This site on TssL, the long form of a type VI secretion system protein from an unclassified Pseudoalteromonas, poses a problem of mixed chemistry. A helix exposes tryptophan, histidine and leucine beside a loop bearing neighbouring opposite charges, so a binder must cover nonpolar surface without stranding polar groups.

Target sequence: MVVKKSNDRIRISIKSESLFNQGNSQLLPSFQPILEKLALSLEGTKGRILITGHTDDTPISTDRYPSNWHLSLARATQVANSMAKSTNLSGRLWPEGKGAAEPIASNSDSASRSLNRRIEIDLLF

Starting nanobody: QVQLVESGGGLVQAGGSLRLSCAASGSTSGIILMGWYRQAPGKQRELVAAIDSRGKIKYADSVKGRFTLSRDNAKNTVYLQMNSLKPEDTAVYYCNVLLDEAYWGQGTQVTVSS

Structure prediction before any mutation:
Amino acid sequence: MVVKKSNDRIRISIKSESLFNQGNSQLLPSFQPILEKLALSLEGTKGRILITGHTDDTPISTDRYPSNWHLSLARATQVANSMAKSTNLSGRLWPEGKGAAEPIASNSDSASRSLNRRIEIDLLF
Amino acid sequence: QVQLVESGGGLVQAGGSLRLSCAASGSTSGIILMGWYRQAPGKQRELVAAIDSRGKIKYADSVKGRFTLSRDNAKNTVYLQMNSLKPEDTAVYYCNVLLDEAYWGQGTQVTVSS
């Protein structure tokens, strides 16, 4: 989990492998308490909370997830649902899926690709 | 589980119109997307239009301005109004909903003759 503050937001970045099994949008039980604590800490703040799912550029096209967009959106939505469950955040949470469209590292090697497989949680000022 | 009931396909002349509908029933709480894909013979299934839970709609470039997706939230139903139909729109049209994963209808044939 990496936290960065900029002029217009606080961004929390989480590797997808910490949150989900490969090819799946179901949250891992081990991470659910961490998301719950994060959501509780956000209740004292104001503003939109954008939750954005990202993949690497390995194309997926299955009946279960027809595209990287579908998988990334399903993942962001599951994070948002988990964060809303015990909090007052539901109207502030905005899940989005970006698929592979917004890489932060090269997709040319395994280590760089793993950086692209992530959820970003943005508290917007 | 989710059940999808599609209707509205058929044969139409080029320039004509059709309206597809898809009703979702069962465990429909938490639907992320509802929409339509299509598959022509020998081609891969492609997105036509989808609407998310906030009402944001995405269209394929090939149908923008001609097709309109709308939703009746009370009935968990989406409608695809297809105007100015072309022979290239000939395909099986599949209703699709996304929850934890995608669920598909059986498909309805749309055939556009010249």
């Amino acid at each position: 989990m990496v936290v960065k503050k900029s002029n217009d937001r606080i961004r929390i970045s989480i590797k997808s492998e910490s949150l989900f099994n490969q090819g799946n949008s179901q949250l891992l039980p081990s991470f659910q308490p961490i998301l719950e604590k994060l959501a509780l800490s956000l209740e004292g703040t104001k503003g939109r909370i954008l939750i954005t799912g990202h993949t690497d550029d390995t194309p997926i096209s299955t009946d279960r997830y027809p595209s990287n967009w579908h998988l990334s959106l399903a993942r962001a939505t599951q994070v948002a649902n988990s964060m809303a469950k015990s909090t007052n955040l539901s109207g502030r949470l905005w899940p989005e899926g970006k698929g592979a469209a917004e890489p932060i590292a090269s997709n040319s090697d395994s280590a760089s690709r793993s950086l692209n497989r992530r959820i970003e949680i943005d508290l917007l000022f | 589980q989710v059940q999808l009931v599609e209707s509205g396909g058929g044969l139409v002349q080029a320039g004509g119109s059709l309206r597809l509908s898809c009703a979702a029933s069962g465990s429909t709480s938490g639907i992320i997307l509802m929409g339509w894909y299509r598959q022509a013979p020998g081609k891969q299934r492609e997105l036509v239009a989808a609407i998310d839970s906030r009402g944001k709609i995405k269209y394929a470039d090939s149908v923008k301005g001609r097709f309109t997706l709308s939703r009746d939230n009370a009935k968990n139903t989406v409608y695809l109004q297809m105007n100015s139909l072309k022979p290239e729109d000939t395909a099986v049209y599949y209703c699709n909903v996304l929850l934890d994963e995608a669920y598909w209808g059986q498909g309805t044939q749309v055939t556009v003759s010249s």

All structures and outcomes here are computed predictions rather than measurements. Numbering is sequential along each chain, without an antibody scheme. Mutations are always in the binder and are made on the parent sequence, the best design at that point.

Initially, the binder's Ile32 and Leu33 in CDR1, Lys58 in CDR2 and Leu98 in CDR3 cover the target's helical Trp69, His70, Leu73 and Thr77. Framework residues Tyr37, Arg45 and Trp104 join CDR3 along the target loop from Asp63 to Pro66.

Trial 1. With p.Arg54Trp + p.Lys56Tyr + p.Leu98Ser + p.Glu101Trp, the binder is predicted to bind less tightly. In the parent sequence, Arg54 lies against target Trp94, Lys56 grazes target Glu96, Leu98 rests on target His70, and Glu101 pairs with target Arg64. The variant cannot be placed reliably. Losing a salt bridge and leucine packing may outweigh anything the new aromatic rings offer.

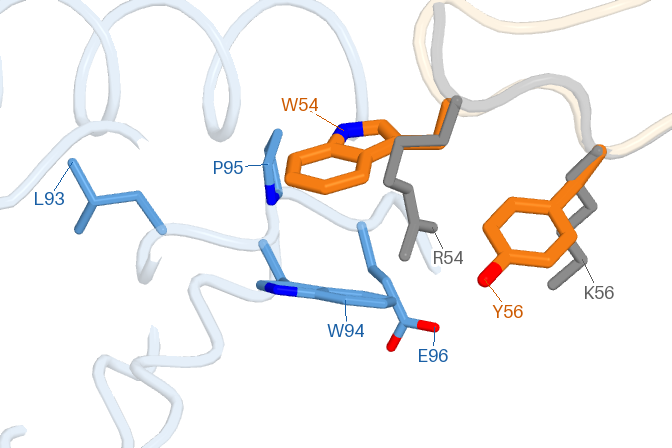
Mutations p.Arg54Trp + p.Lys56Tyr are overlaid on the parent pose near target Trp94 and Glu96, with old side chains gray, new ones orange and target residues blue. Each close-up shows one of several predicted models, with close polar atoms joined by dashes; a bond that most other predictions lack is treated as absent in the text.

Trial 2. The predicted outcome of p.Ile32Phe + p.Leu98Arg is a strongly destabilized complex. Ile32 normally fits against target Leu73 and Thr77, and Leu98 against target His70. No dependable binding geometry emerges. Phenylalanine could crowd the helix and arginine could be repelled by target Arg64, but their effects cannot be separated.

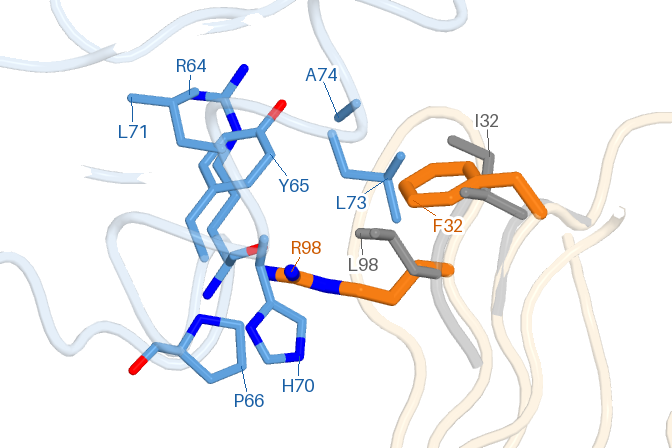
Mutations p.Ile32Phe + p.Leu98Arg are overlaid on the parent pose near target Arg64, His70 and Leu73.

Trial 3. According to the model, p.Ala102Gly likely diminishes binding. Ala102 in CDR3 touches target Pro66 and makes a backbone-to-backbone hydrogen bond with target Arg64. Glycine could still make that bond, but it lacks the methyl group and frees the backbone, which may loosen this arrangement. Its actual contacts are uncertain.

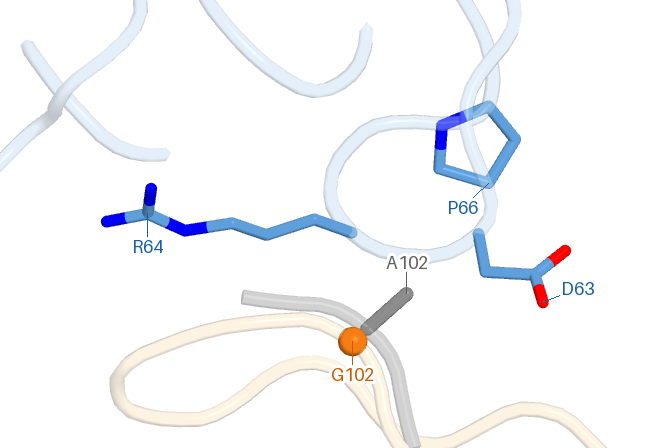
Mutation p.Ala102Gly is overlaid on the parent pose beside target Asp63, Arg64 and Pro66.

Trial 4. With p.Arg54Tyr + p.Leu99Ile + p.Glu101Ile + p.Ala102Gly, the binder is expected to bind less tightly. These mutations replace the arginine on target Trp94, the charge paired with target Arg64 and the methyl near target Pro66, while Leu99 has only a glancing contact with target Ala74 to lose. A weaker hold on the loop is plausible, though the model offers no trustworthy structure.

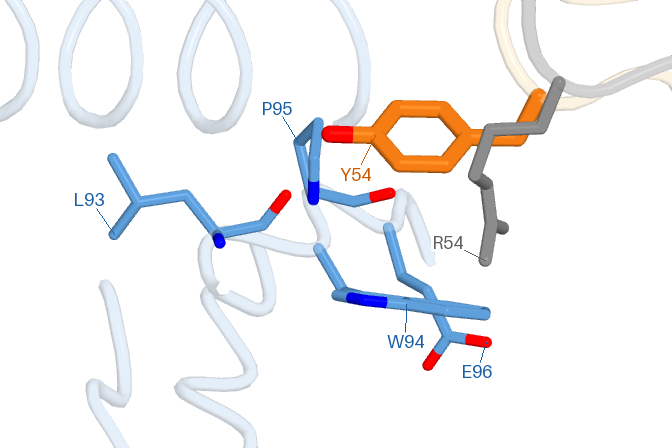
Mutation p.Arg54Tyr is overlaid on the parent pose beside target Trp94 and Pro95.

Trial 5. The computed outcome of p.Lys56Ser is a more stable complex. Lys56 in CDR2 only brushes target Glu96, and serine makes no consistent contact at this stage, so the contacts do not explain the gain. Removing a long, flexible side chain from the rim may help. Ser56 enters the parent sequence.

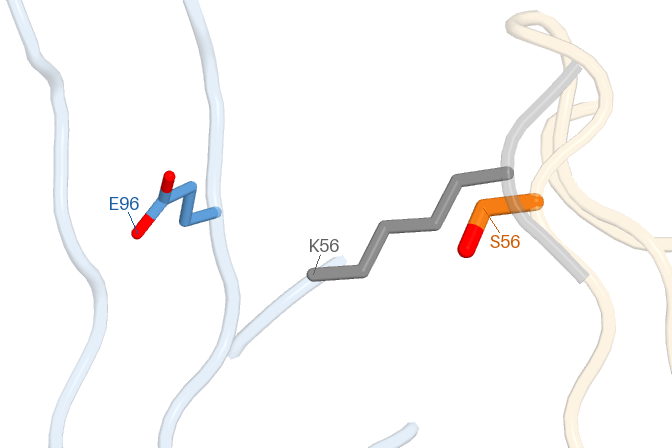
Mutation p.Lys56Ser is shown beside target Glu96.

Trial 6. The model suggests that p.Leu98Asp + p.Ala102Gly greatly diminishes binding. A short, charged side chain replaces the leucine on target His70, and the alanine on target Pro66 loses its methyl. Two CDR3 packing contacts are thus altered together, and the binder's position becomes uncertain.

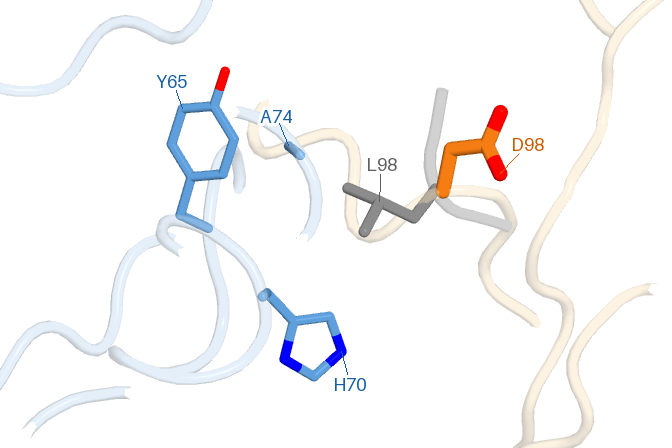
Mutation p.Leu98Asp is overlaid on the parent pose near target Tyr65, His70 and Ala74.

Trial 7. With p.Leu33Pro + p.Lys58Asn + p.Asp100Glu + p.Ala102Asn, predicted binding is much weaker. In the parent sequence, Leu33 and Lys58 both cover target Trp69, Asp100 makes backbone hydrogen bonds with target Ser25 and Tyr65, and Ala102 holds the target loop. The variant has no well-defined placement. Proline might distort CDR1, and asparagine lacks lysine's long aliphatic stem, but no single cause is isolated.

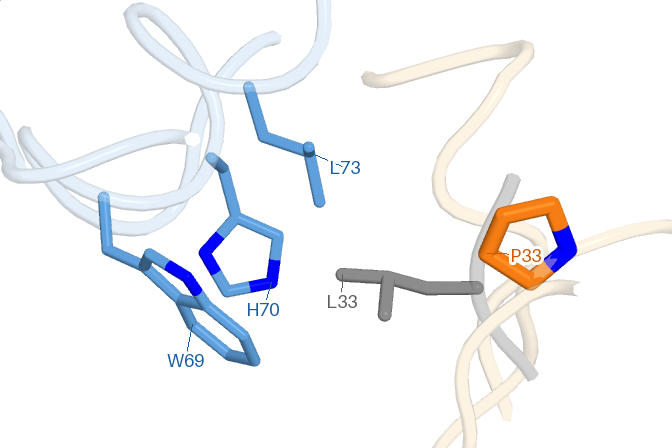
Mutation p.Leu33Pro is overlaid on the parent pose against target Trp69, His70 and Leu73.

Trial 8. The modelled outcome of p.Leu98Asp alone is a strongly destabilized complex. Leucine's nonpolar contact with target His70 is given up, with no reliable arrangement to replace it. In this sequence context, the carboxylate may shed water without reaching a compensating partner.

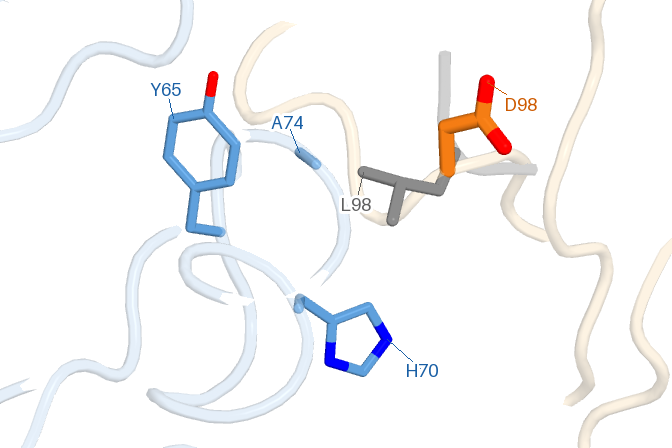
Target Tyr65, His70 and Ala74 are drawn with p.Leu98Asp overlaid on the parent pose.

Trial 9. By the model's account, p.Leu33Phe + p.Asn96Tyr likely diminishes binding sharply. Leu33 fits against target Trp69 and Leu73, while Asn96, at the base of CDR3, lightly touches target Pro66 and His70. Two added rings could overfill the centre of the interface, although the variant's geometry is too uncertain to show a clash.

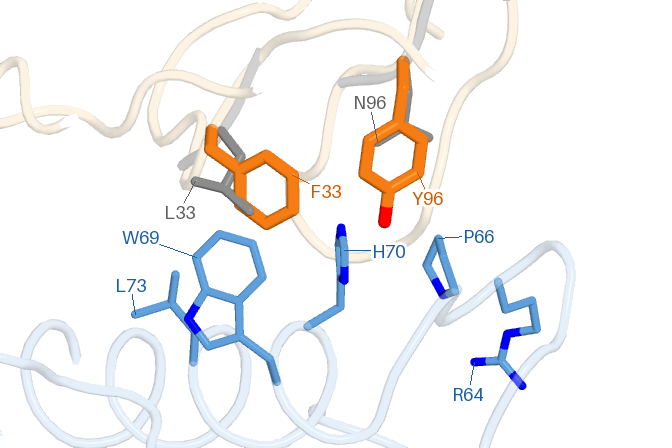
Mutations p.Leu33Phe + p.Asn96Tyr are overlaid on the parent pose near target Pro66, Trp69, His70 and Leu73.

Trial 10. With p.Asp52Thr + p.Arg54Tyr + p.Glu101Pro + p.Ala102Gly, the binder is predicted to bind less tightly. Asp52 in CDR2 has no regular partner, but Arg54 lies on target Trp94 and hydrogen-bonds to the backbone of target Pro95. Glu101 and Ala102 both engage target Arg64. The new contacts are unresolved. Lost polar interactions, or a CDR3 reshaped by adjacent proline and glycine, could account for the decline.

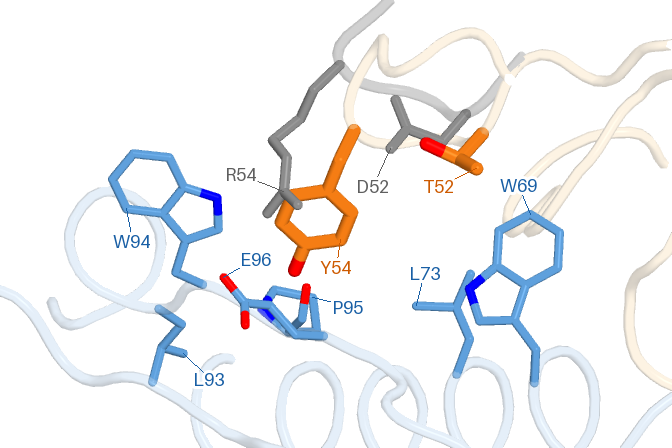
Mutations p.Asp52Thr + p.Arg54Tyr are overlaid on the parent pose near target Trp69, Leu73, Trp94 and Pro95.

Trial 11. The expected outcome of p.Leu98Phe + p.Asp100Glu is a much less stable complex. A rigid ring replaces the leucine on target His70, and the residue making backbone hydrogen bonds with target Ser25 and Tyr65 grows by a methylene. CDR3 may lack room for the combined bulk, though no convincing bound arrangement is available to check this.

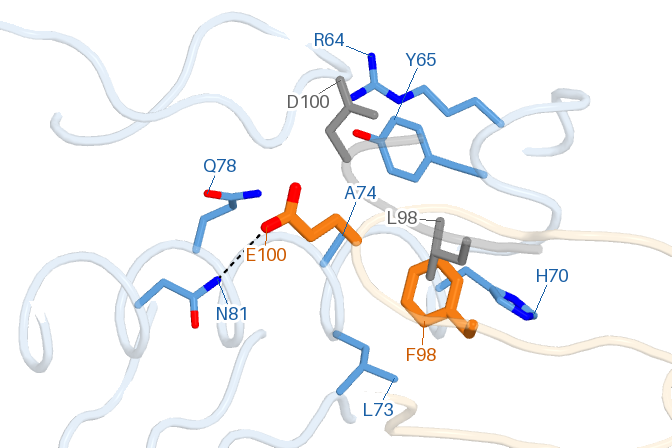
Mutations p.Leu98Phe + p.Asp100Glu are shown near target Arg64, Tyr65, His70 and Gln78.

Trial 12. According to the model, p.Leu98Asp + p.Asp100Gly likely enhances binding. Asp98 still lies against target His70, now hydrogen-bonds to it, and forms a salt bridge with target Arg64. Position 100 trades its backbone hydrogen bonds with target Ser25 and Tyr65 for one with Arg64. Nearby, the binder's Tyr37 shifts its packing and hydrogen bond from target His70 to Ser67, Leu33 gains contact with His70, and Glu101 stops packing against Arg64.

The only difference from trial 8 is Gly100, so it is what makes Asp98 favorable here. Greater backbone freedom or the removal of a neighbouring negative charge may let the aspartate reach its partners. Both mutations join the parent sequence.

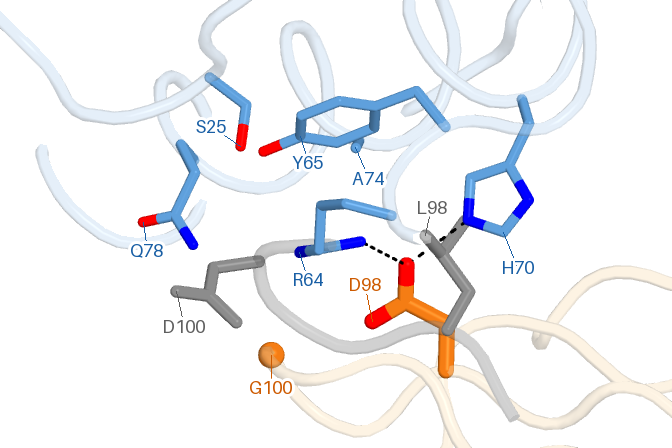
Mutations p.Leu98Asp + p.Asp100Gly are shown with target Ser25, Arg64, Tyr65 and His70.

Trial 13. With p.Leu33His, the binder is expected to bind far less tightly. Leu33 now touches target Trp69, His70 and Leu73, whereas the histidine variant cannot be positioned with confidence. A flat, polar imidazole probably suits this largely nonpolar patch poorly in both shape and hydrogen-bonding needs.

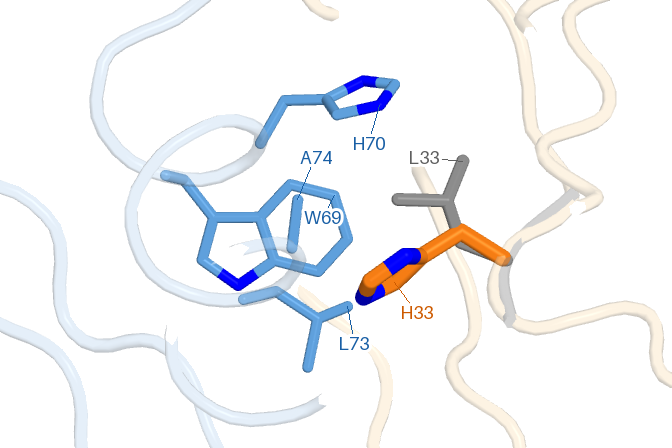
Mutation p.Leu33His is overlaid on the parent pose against target Trp69, His70 and Leu73.

Trial 14. The predicted outcome of p.Gly100Asp + p.Glu101Val is a destabilized complex. Gly100's backbone hydrogen bond with target Arg64 gives way to a marginal contact, while position 101 only skims Arg64 as either glutamate or valine. The lost bond is a possible cause, but an effect of valine on loop shape cannot be excluded.

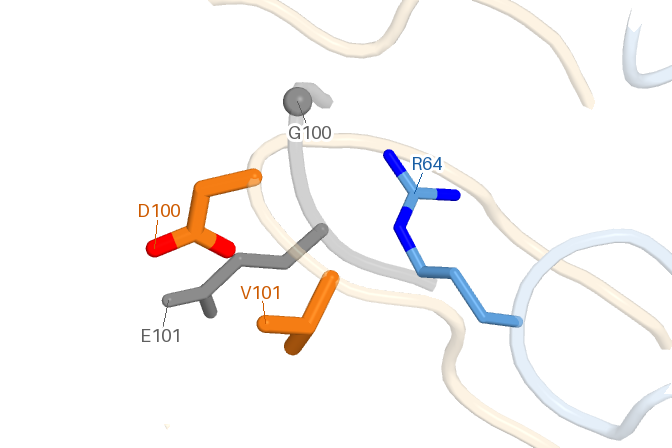
Mutations p.Gly100Asp + p.Glu101Val are shown beside target Arg64.

Trial 15. The model indicates that p.Leu99Ile + p.Ala102Gly likely enhances binding. Neither residue at position 99 consistently touches the target, and glycine reduces Ala102's packing against target Arg64 to a light touch, so direct contacts do not explain the result. Both mutations appear in unfavorable variants above, which suggests that their effect depends on the surrounding CDR3 sequence. They are carried forward together.

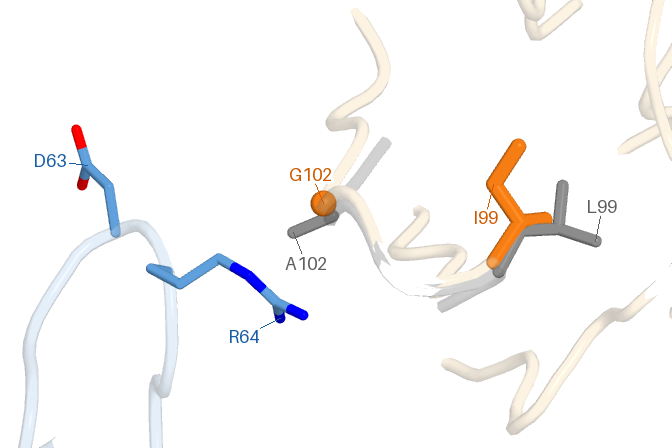
Mutations p.Leu99Ile + p.Ala102Gly are shown with target Asp63 and Arg64.

Trial 16. With p.Asp98Leu + p.Gly102Glu, modelled binding is much weaker. Leucine cannot reproduce Asp98's salt bridge with target Arg64 or its hydrogen bond to target His70. Glutamate adds bulk where glycine only grazes Arg64, along with negative charge near target Asp63. Either could contribute, and the bound geometry is unresolved.

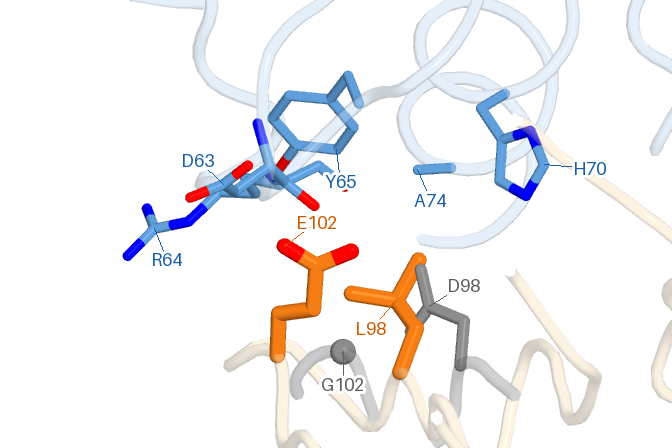
Mutations p.Asp98Leu + p.Gly102Glu are overlaid on the parent pose near target Asp63, Arg64 and His70.

Trial 17. The computed outcome of p.Asp98Phe + p.Gly100Asp + p.Glu101Val + p.Gly102Ala is a greatly destabilized complex. The set removes the carboxylate linking target Arg64 and His70 and replaces the glycine bonded to Arg64, while positions 101 and 102 have little contact to lose. Disruption of that polar network is a reasonable inference, although the model finds no reliable fit.

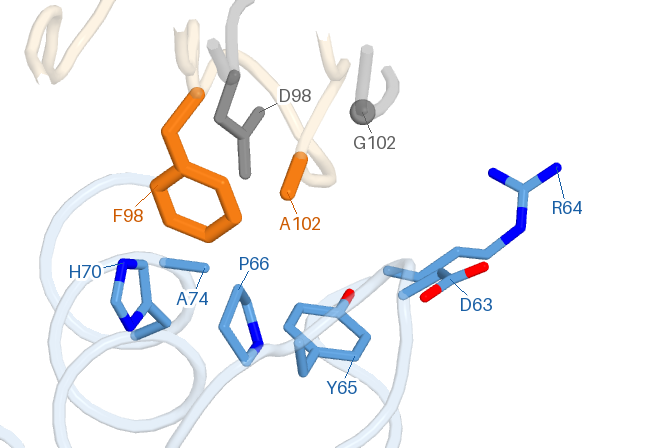
Mutations p.Asp98Phe + p.Gly102Ala are overlaid on the parent pose near target Arg64, Pro66 and His70.

Trial 18. By the model's account, p.Asp52Thr + p.Ser53Gly + p.Gly100Asp + p.Gly102Ala likely enhances binding. Where Asp52 only brushes target Leu73, Thr52 sits against both Trp69 and Leu73, as suits an uncharged side chain with a methyl group. Neighbouring position 53 has no steady contact before or after. Asp100 gives up the backbone hydrogen bond with target Arg64, but Ala102 regains packing there.

Elsewhere, framework Leu47 meets target Trp69, and Arg54 gains a hydrogen bond to the backbone of target Ser90. A better-seated CDR2 may outweigh the lost bond, though no mutation can take the credit alone. All four are kept.

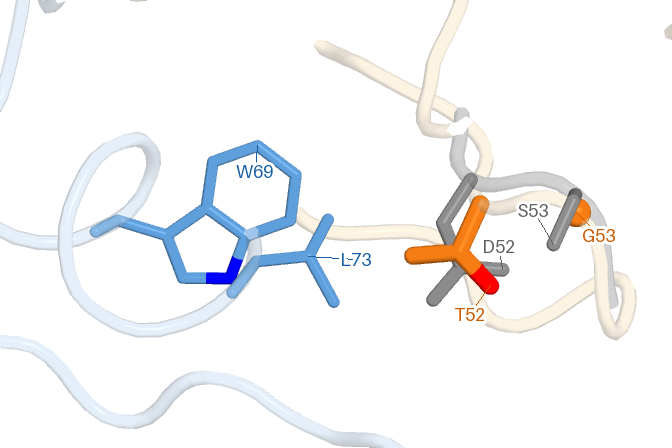
Mutations p.Asp52Thr + p.Ser53Gly are shown with target Trp69 and Leu73.

The resulting design is the best overall, with a confidently modelled interface and far better predicted binding than the start. Its net mutations are p.Asp52Thr + p.Ser53Gly + p.Lys56Ser + p.Leu98Asp + p.Leu99Ile.

Final sequence: QVQLVESGGGLVQAGGSLRLSCAASGSTSGIILMGWYRQAPGKQRELVAAITGRGSIKYADSVKGRFTLSRDNAKNTVYLQMNSLKPEDTAVYYCNVDIDEAYWGQGTQVTVSS

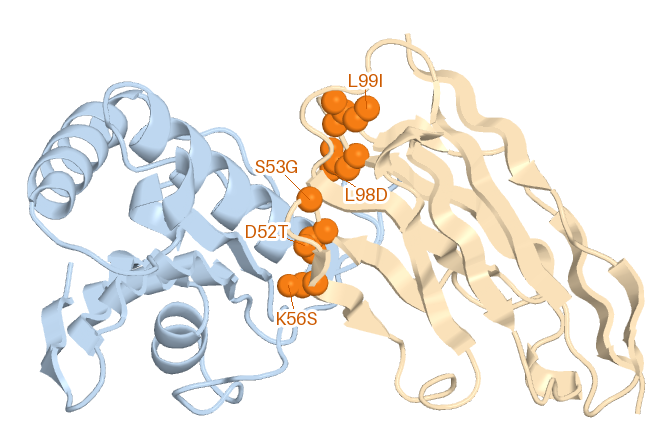
The whole final complex is shown with the target pale blue, the binder pale orange and side chains that differ from the start as orange spheres.

On the target helix, the predictions favor mostly aliphatic cover. The binder's Leu33, Leu47, Ala50, Thr52 and Lys58 surround target Trp69, while Ile32, Leu33 and Thr52 cover target Leu73. At the edge, Arg54 lies on target Trp94 and hydrogen-bonds to the backbone of target Ser90, Gly91 and Leu93, and the small, polar Ser56 now bonds to target Glu96.

Toward the target loop, they favor precisely placed polar groups. Asp98 bridges target Arg64 and His70, but its benefit depends on context: it first pays off alongside Gly100, although Asp100 is accommodated after further mutations. Position 102 is best kept small, with the choice of alanine or glycine depending on the rest of the sequence. The unmutated framework completes the interface, with Tyr37 on target Pro66 and Ser67, Arg45 paired with target Asp63, and Trp104 on target Pro66 and the Asp63 backbone.

The predictions argue most directly against histidine at binder position 33. Proline or phenylalanine there, aromatic replacements for Arg54, arginine or phenylalanine at 98, and larger residues at 102 also look unfavorable, though that evidence comes only from combined mutations.